Shaping an antibody interface around an acidic helix of ribosomal protein eL8

A carboxylate is costly to bury, because a binder that strips away its water must supply hydrogen bonds or a countercharge in return. The site considered here, on the large ribosomal subunit protein eL8, posed this problem along a short loop and the helix that follows it, where glutamates lie among nonpolar side chains. The binder was an antibody Fv, and each of its effects on binding was a computational judgement of a modelled interface, with neither structures nor outcomes measured.

The target sequence was: MAIYVKFQTPKEVQDLAYDLVEKARDTGKISKGANEVTKQVERGQAKLVVMAEDISPEEILAHMPVLCEEKNIPYAYVSSKDELGTSAGLHISTAAVAVLNPGKDKTTLETLVKKTSELKEQ

The starting Fv was: VH: EVKLVESGGGLVQPGGSLKLSCATSGFTFNNDVMYWVRQNSEKRLEWVAFIWQSVDIEFYADIVKGRFTISRDNAKNTLYLQMSRLKSEDTAMYYCTRRANDGGNLGLIPSAFGDWGQGTLVTVSA VL: DIQMTQTTSSLSASLGDRVTISCRASQDAKKYVNWYQQKPDGTVKLLIFYTSNLQSGVPSRFSGSGSGTDYSLTISNLEQEDIATYFCQQNQIFPFTFGGGTKLEIL

The two are predicted to dock like this:
Amino acid sequence: MAIYVKFQTPKEVQDLAYDLVEKARDTGKISKGANEVTKQVERGQAKLVVMAEDISPEEILAHMPVLCEEKNIPYAYVSSKDELGTSAGLHISTAAVAVLNPGKDKTTLETLVKKTSELKEQ
Amino acid sequence: EVKLVESGGGLVQPGGSLKLSCATSGFTFNNDVMYWVRQNSEKRLEWVAFIWQSVDIEFYADIVKGRFTISRDNAKNTLYLQMSRLKSEDTAMYYCTRRANDGGNLGLIPSAFGDWGQGTLVTVSA
Amino acid sequence: DIQMTQTTSSLSASLGDRVTISCRASQDAKKYVNWYQQKPDGTVKLLIFYTSNLQSGVPSRFSGSGSGTDYSLTISNLEQEDIATYFCQQNQIFPFTFGGGTKLEIL
């Protein structure tokens, strides 16, 4: 596992994360890219951070789990930067997405926060 | 002009401790990821540790975990490496480095060692 | 871990020559390979990052190429100041690892 991946995420949980990003993009608000997501976490604006597990150099996301913990912001992983980029509405890959407002999909956000919290405690 | 000047090396017995310092100038220290890299007597280069812009975010090579602590004092523009329970295999020239910056459109280059100090020698010998 | 191998430990060439220094990764480095020059006095500088990007201030006679597991540094028109040991390094995955070095001597 990459140095910033703190727990293994089952595919069903990954699929929830992709779905939330897409729906938050359409009906809510997201931020995209490692630098922009970092800013939103530092400002306390993110409700959830989604990170791709396949980022190189790994240093790009090395700080993110620690920063999220300090700010009490939940975080989740997905396997593919390409698919994460597509879910965020990009034609290119992205390392991370911050969900600032889930829009109409508050239930998926709550479910994902609960599932990732359980995975982190294992 | 970027300057990195290591100090604090010397001769120490196995099990001993040393604290290395790296005085920096010529760049905005608070915005940089800083690294320690060492070179042993066989001339092999090995990354040792890095520290994020924040003082609480640190990473270590497996062979030094639990024995070495990287830290920074942003007010003094100084990077540190506290070494404990030193072993003969820790004998090396220790270099302070910072994240590369291409000086242009790409900006900072993660995990590329852009500027290097002259090094400080640590010798661990009975 | 990705291991970086420079099978040629030393190389001799004449002033004005073109030389190529090879580096092989134990698995796909995805072009996340950097090159460093260490002068005989111990001074180290970054030459090339991300396979082929020339660091600011490095002479254009240095160039890099490669993909997958095979990477190289090319020095054209060798000059006396190019006497050094050259290291490759990968930053694709943690831990960041270096090749063993290739010492270049000028006849």

Binder residues are labelled HC (heavy chain) or LC (light chain) and numbered sequentially along each chain, while unlabelled residues belong to the target. In the starting model, HC Tyr35, HC Arg99 and HC Ser111 made polar contacts with Glu59. HC CDR2 lay against Ala62, His63 and Val66 on the helix, and the light chain met Ile3 and the stretch from Ser56 to Glu58. Each variant was built from, and compared with, the best design so far, termed the incumbent.

The predicted outcome of LC Q92S for engagement of the target was an improvement. In CDR3, LC Gln92 had packed on Ser56 and hydrogen-bonded to it through its own backbone. Serine kept that bond, added a side-chain bond to Ser56 and formed a backbone-to-backbone bond with Glu58, against which LC Ile93 now packed. The shorter side chain probably let the two backbones approach more closely. This variant became the incumbent.

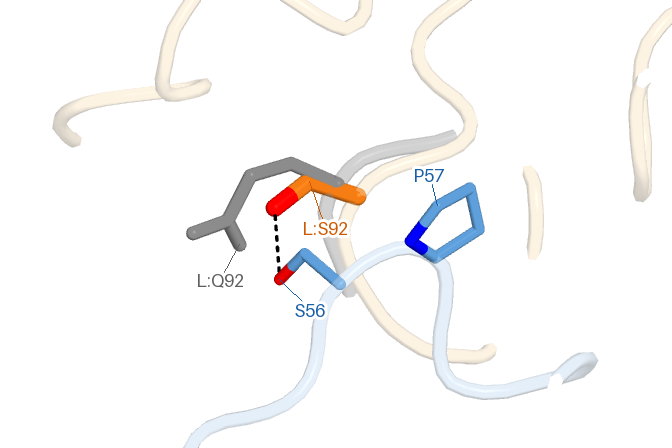
LC Q92S is shown beside Ser56 and Pro57, with the old side chain gray, the new one orange and target residues blue. Dashes in these pictures mark polar contacts in a single prediction; some don't hold up in repeat predictions, and the text doesn't count them.

Together, HC A100H, HC P110G and LC S92Y were predicted to weaken binding greatly. No reliable complex emerged, so new contacts could not be assigned. HC Ala100 had made no steady contact, but HC Pro110 had rested on Pro57, Glu59 and Ile60, and LC Ser92 had bonded to Ser56 and Glu58. Removing the proline ring or crowding the serine's position could each have been responsible.

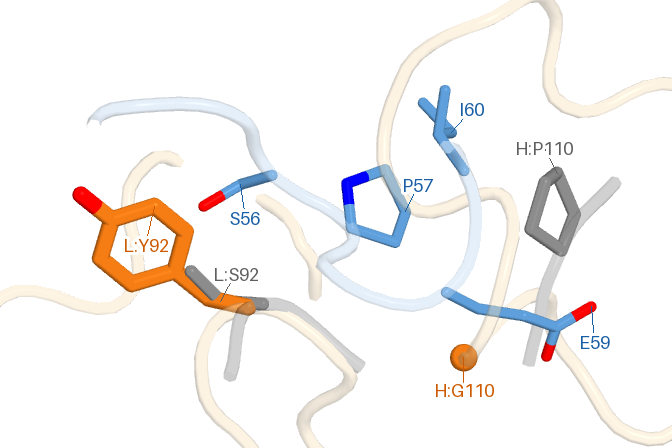
LC S92Y and HC P110G are laid onto the earlier pose near Ser56, Pro57, Glu59 and Ile60.

Against the target, the HC I57V and LC I93R variant was predicted to perform on par with the incumbent. The valine retained isoleucine's packing on His63 and Val66, HC Val33 reached Glu59, HC Val55 reached Val66, and HC Asp56 no longer lay near the like charge of Glu70. However, the arginine only grazed Glu58, and LC Ser92 lost its side-chain bond to Ser56 and its backbone bond with Glu58. Gains and losses may have cancelled, and neither mutation was kept.

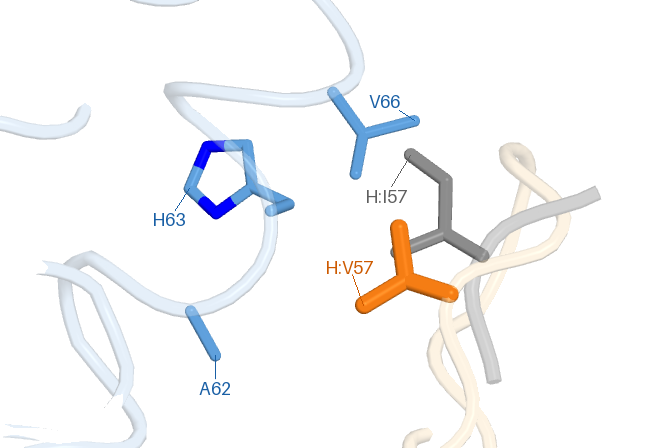
HC I57V is shown with Ala62, His63 and Val66.

For HC V33I, HC W52Y and HC L106N, the computed outcome was a large loss. HC Trp52 in CDR2 had packed on Thr38 and His63, whereas HC Val33 had only brushed Glu59 and HC Leu106 had no lasting contact. The variant could not be placed with confidence, and the old contacts did not explain so large an effect.

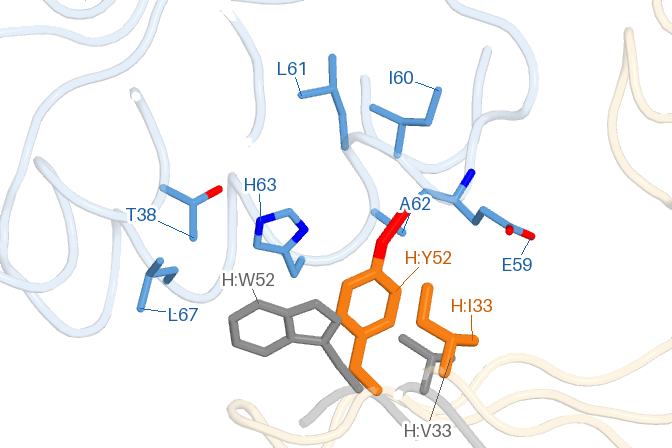
HC W52Y and HC V33I are shown with target residues including Thr38, Glu59 and His63.

The combination of HC W52Y, HC I57V and HC E58T weakened predicted binding. The tyrosine packed on His63 and hydrogen-bonded to it but gave up Thr38, while the valine still covered His63 and Val66. HC position 58 made no steady contact with either side chain. Although HC Val33 gained packing on Glu59, both LC Ser92 and LC Ile93 lost their hold on Glu58, which may have outweighed the new hydrogen bond.

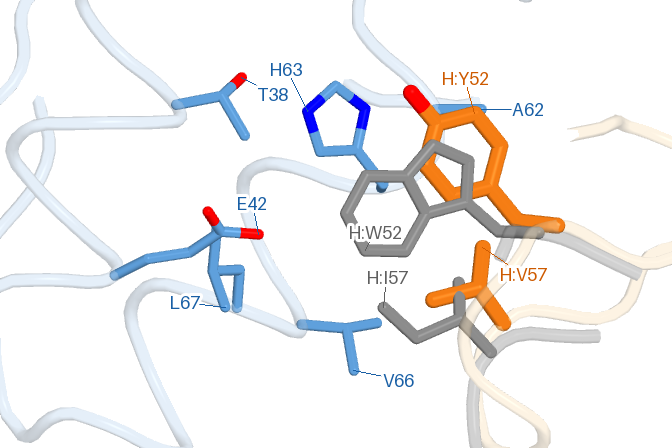
HC I57V and HC W52Y are shown with target residues including Thr38, His63 and Val66.

The HC W52H variant performed worse than the incumbent in the model. Histidine still packed on His63 but did not reach Thr38, and the backbone bond between LC Ser92 and Glu58 disappeared. Since this mutation stood alone, it suggested that a small, polar imidazole covered this part of the helix less effectively than the indole had.

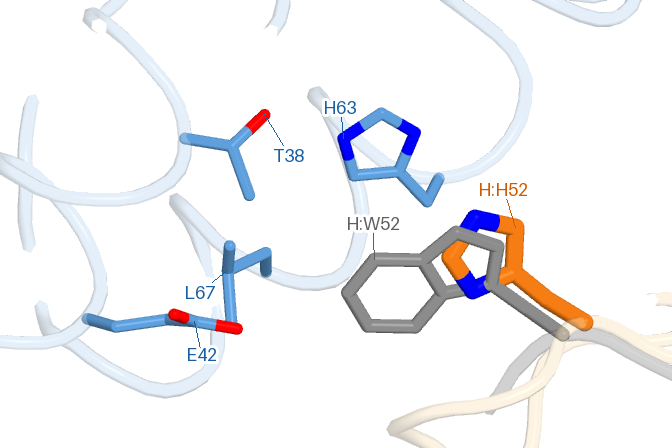
HC W52H is shown with Thr38, Glu42, His63 and Leu67.

The modelled outcome of HC F59L, LC Y32K and LC F96L was an improvement. HC Leu59 kept the phenylalanine's contact with Ile3 but not with Ala62. In CDR1, LC Lys32 packed on Pro57 without the tyrosine's hydrogen bond to the Ser56 backbone, and LC Leu96 lost a marginal contact with Glu59. LC Tyr50 newly packed on Pro57. Lysine may have suited the acidic surroundings, but the contacts, mostly losses, did not readily explain the gain. All three mutations passed into the new incumbent.

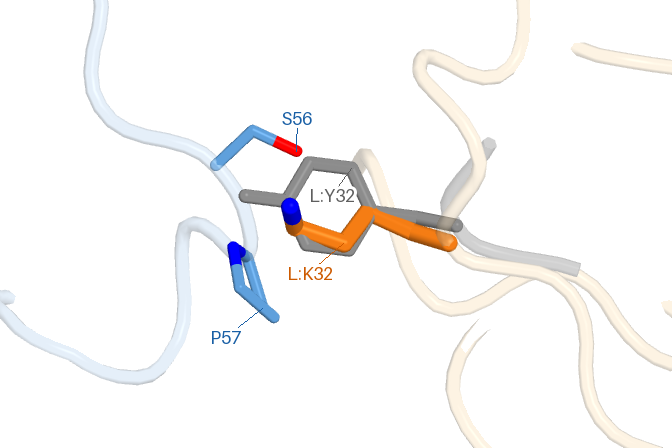
LC Y32K is shown with Ser56 and Pro57.

Introducing HC R99E, LC S92I and LC F94I was expected to weaken binding severely, and no dependable pose was found. HC Arg99 in CDR3 had formed a salt bridge with Glu59, so glutamate there would plausibly turn attraction into repulsion. The variant also removed the hydroxyl of LC Ser92 and the ring of LC Phe94, which had packed on Ile3, Glu58 and Glu59, so the charge reversal could not be blamed alone.

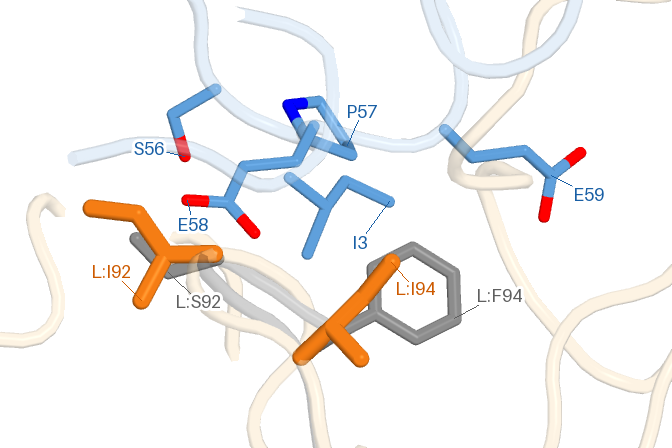
LC F94I and LC S92I are laid onto the earlier pose near Ile3, Ser56, Glu58 and Glu59.

The variant carrying HC S111I and LC N91H fared far worse than the incumbent in the prediction, leaving its placement uncertain. HC Ser111 had hydrogen-bonded to Glu59 through both backbone and side chain, while LC Asn91 had scarcely met Pro57. Isoleucine would put a branched hydrocarbon where the carboxylate had found a hydroxyl. This was a likely cause, although the histidine may have contributed.

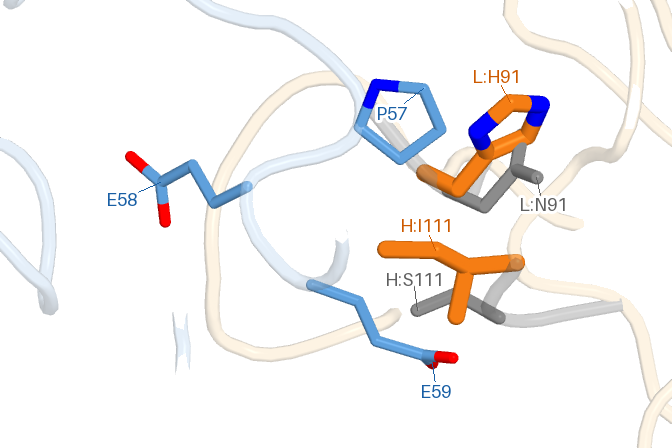
HC S111I and LC N91H are laid onto the earlier pose near Pro57, Glu58 and Glu59.

With HC Y35R, HC F50E and LC I93G, the predicted outcome for engagement was a loss. HC Tyr35 had hydrogen-bonded to Glu59, HC Phe50 had packed on Glu59 and Ala62, and LC Ile93 had packed on Glu58. The Fv now adopted a different pose, in which neither new charged residue made steady contact and the glycine just skimmed Glu118. Arginine thus found no partner in Glu59, perhaps because the pocket needed aromatic walls as well as charge.

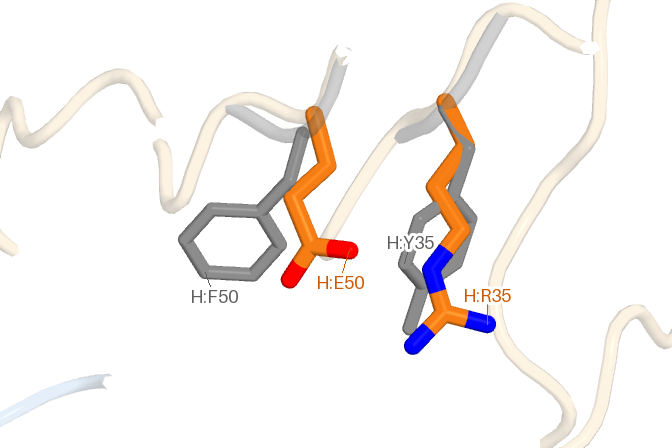
HC F50E and HC Y35R are shown with the old binder laid onto the new pose and no target residue near enough to draw.

Jointly, HC F50W, HC I57T and HC R99N sharply weakened binding in the calculation, which yielded no credible complex. Asparagine removed the countercharge to Glu59, tryptophan enlarged the ring beside Glu59 and Ala62, and threonine brought a hydroxyl to a position that had packed on His63 and Val66. Any of these could have disturbed the fit.

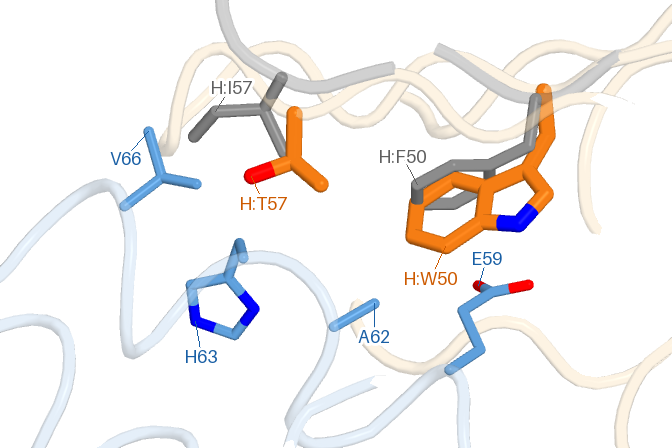
HC I57T and HC F50W are laid onto the earlier pose near Glu59, Ala62, His63 and Val66.

The HC P110G variant was predicted to perform far worse than the incumbent. This mutation alone left the complex without a trustworthy pose. Glycine offered no side chain to replace the ring's packing on Pro57, Glu59 and Ile60, and probably also loosened HC CDR3 next to HC Ser111. It could by itself have accounted for the earlier loss in the variant that included it.

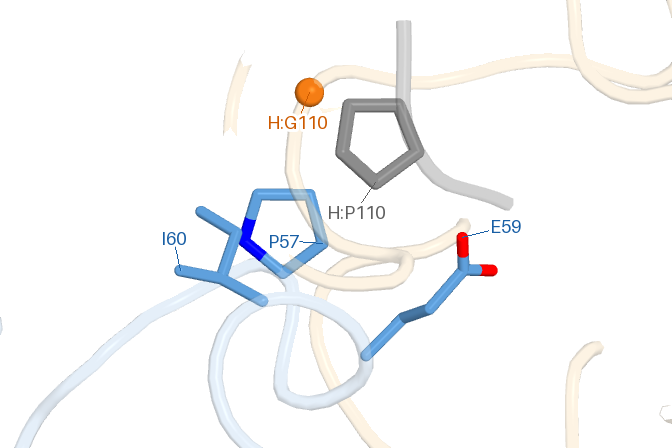
HC P110G is laid onto the earlier pose near Pro57, Glu59 and Ile60.

The computed outcome of HC P110I, LC S92E and LC F94L was a large loss, again without an interpretable pose. Isoleucine preserved nonpolar bulk but lacked proline's backbone constraint. Glutamate put a negative charge where LC Ser92 had approached Glu58, and leucine replaced the flat ring that had lain against Ile3. Their separate contributions remained unresolved.

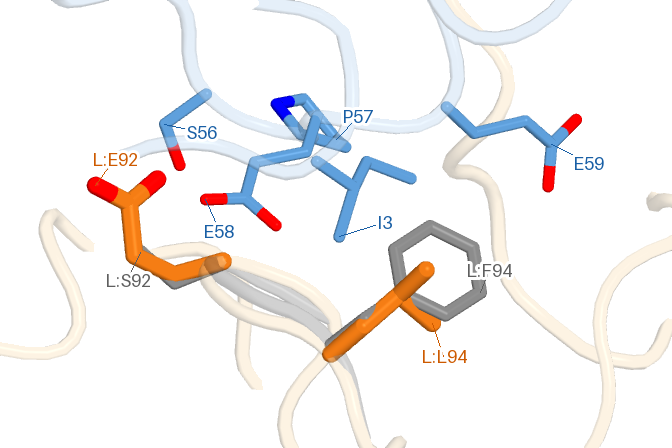
LC S92E and LC F94L are laid onto the earlier pose near Ile3, Ser56, Glu58 and Glu59.

Combined, HC D56E, HC I57D and LC S92N were predicted to weaken binding markedly, and the model settled on no firm arrangement. HC Asp56 already lay near Glu70, and the mutations lengthened that acid while adding another where isoleucine had covered His63 and Val66. Repulsion and lost nonpolar packing were plausible causes, as was a poorer fit of asparagine against Ser56.

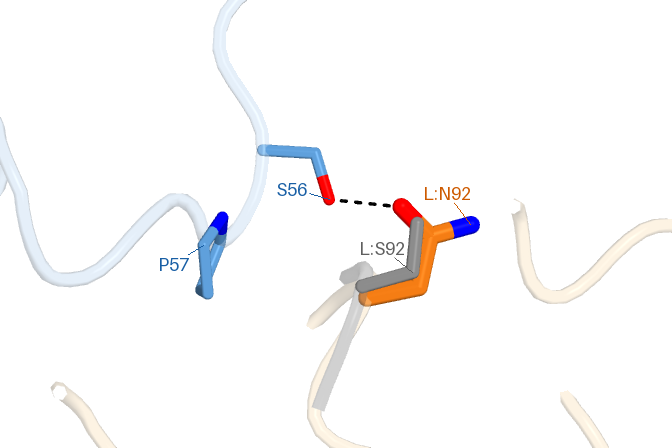
LC S92N is shown with Ser56 and Pro57.

Against the target, the HC W52Y and HC I57V variant performed better than the incumbent in the model. Tyrosine maintained the packing on His63, valine shifted from His63 to Ala62 while keeping Val66, and HC Val55 gained contact with Val66. The slightly smaller pair may have let HC CDR2 settle along the helix. The same pair had been unfavorable alongside HC E58T, before HC F59L, LC Y32K and LC F96L were adopted, so its value apparently depended on context. Both mutations were carried forward.

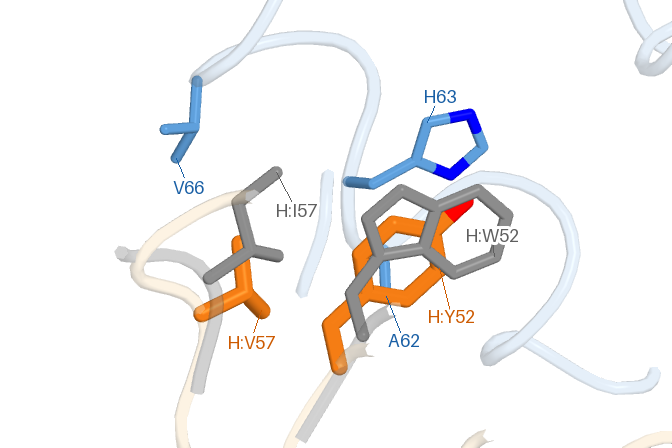
HC I57V and HC W52Y are shown with Ala62, His63 and Val66.

The predicted outcome of HC G107E, LC K32Y and LC I93R was essentially no change. HC position 107 stayed out of steady contact, and arginine packed on Glu58 as isoleucine had, without forming a salt bridge. The restored tyrosine regained its bond to the Ser56 backbone and HC Val57 reached His63, but LC Tyr50 left Pro57. Lysine at LC position 32 therefore seemed dispensable in this setting, and the incumbent stood.

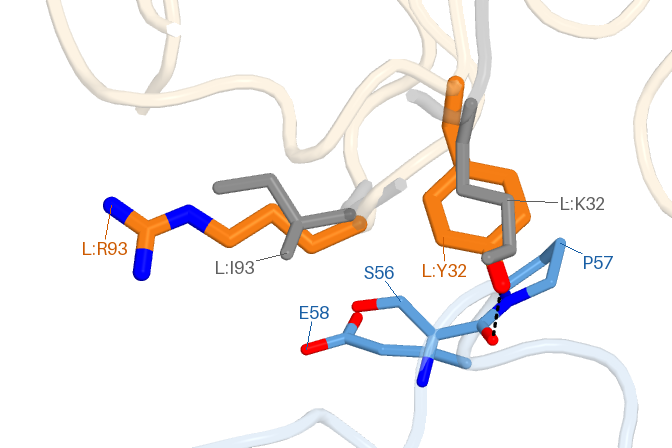
LC K32Y and LC I93R are shown with Ser56, Pro57 and Glu58.

The best design overall carried HC W52Y, HC I57V, HC F59L, LC Y32K, LC Q92S and LC F96L. Its interface was modelled with confidence, and its predicted binding was far better than that of the starting Fv.

Its sequence was: VH: EVKLVESGGGLVQPGGSLKLSCATSGFTFNNDVMYWVRQNSEKRLEWVAFIYQSVDVELYADIVKGRFTISRDNAKNTLYLQMSRLKSEDTAMYYCTRRANDGGNLGLIPSAFGDWGQGTLVTVSA VL: DIQMTQTTSSLSASLGDRVTISCRASQDAKKKVNWYQQKPDGTVKLLIFYTSNLQSGVPSRFSGSGSGTDYSLTISNLEQEDIATYFCQQNSIFPLTFGGGTKLEIL

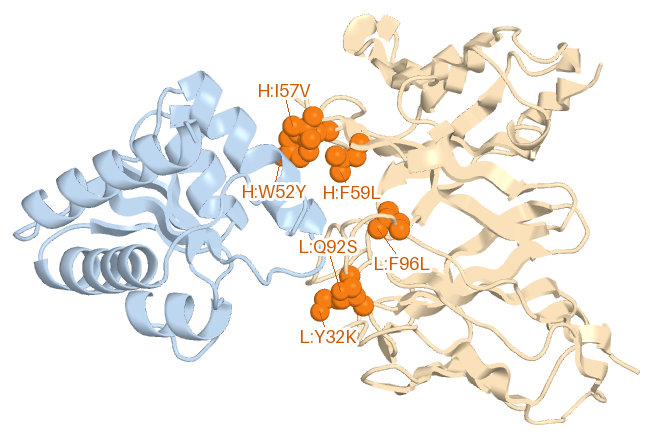
The whole final complex is shown with the target pale blue, the binder pale orange and the side chains that differ from the start as orange spheres.

Overall, the predictions favored surrounding Glu59 with a countercharge from HC Arg99, hydrogen bonds from HC Tyr35 and HC Ser111, and packing from HC Phe50 and HC Pro110. The evidence was most direct for the proline, since the others were only changed in combination. At Ser56 and Glu58 they favored a small hydroxyl side chain at LC position 92, with LC Phe94 lying across Ile3 and Glu58. Along the helix they favored tyrosine or tryptophan at HC position 52 against His63, and compact nonpolar residues at HC positions 55 and 57 against Val66. LC positions 32 and 93 appeared more tolerant. The changes to avoid, on these predictions, were glycine at HC position 110 and histidine at HC position 52 and, less certainly, removal of Glu59's polar partners, larger residues at LC position 92 and new acids facing this already acidic surface.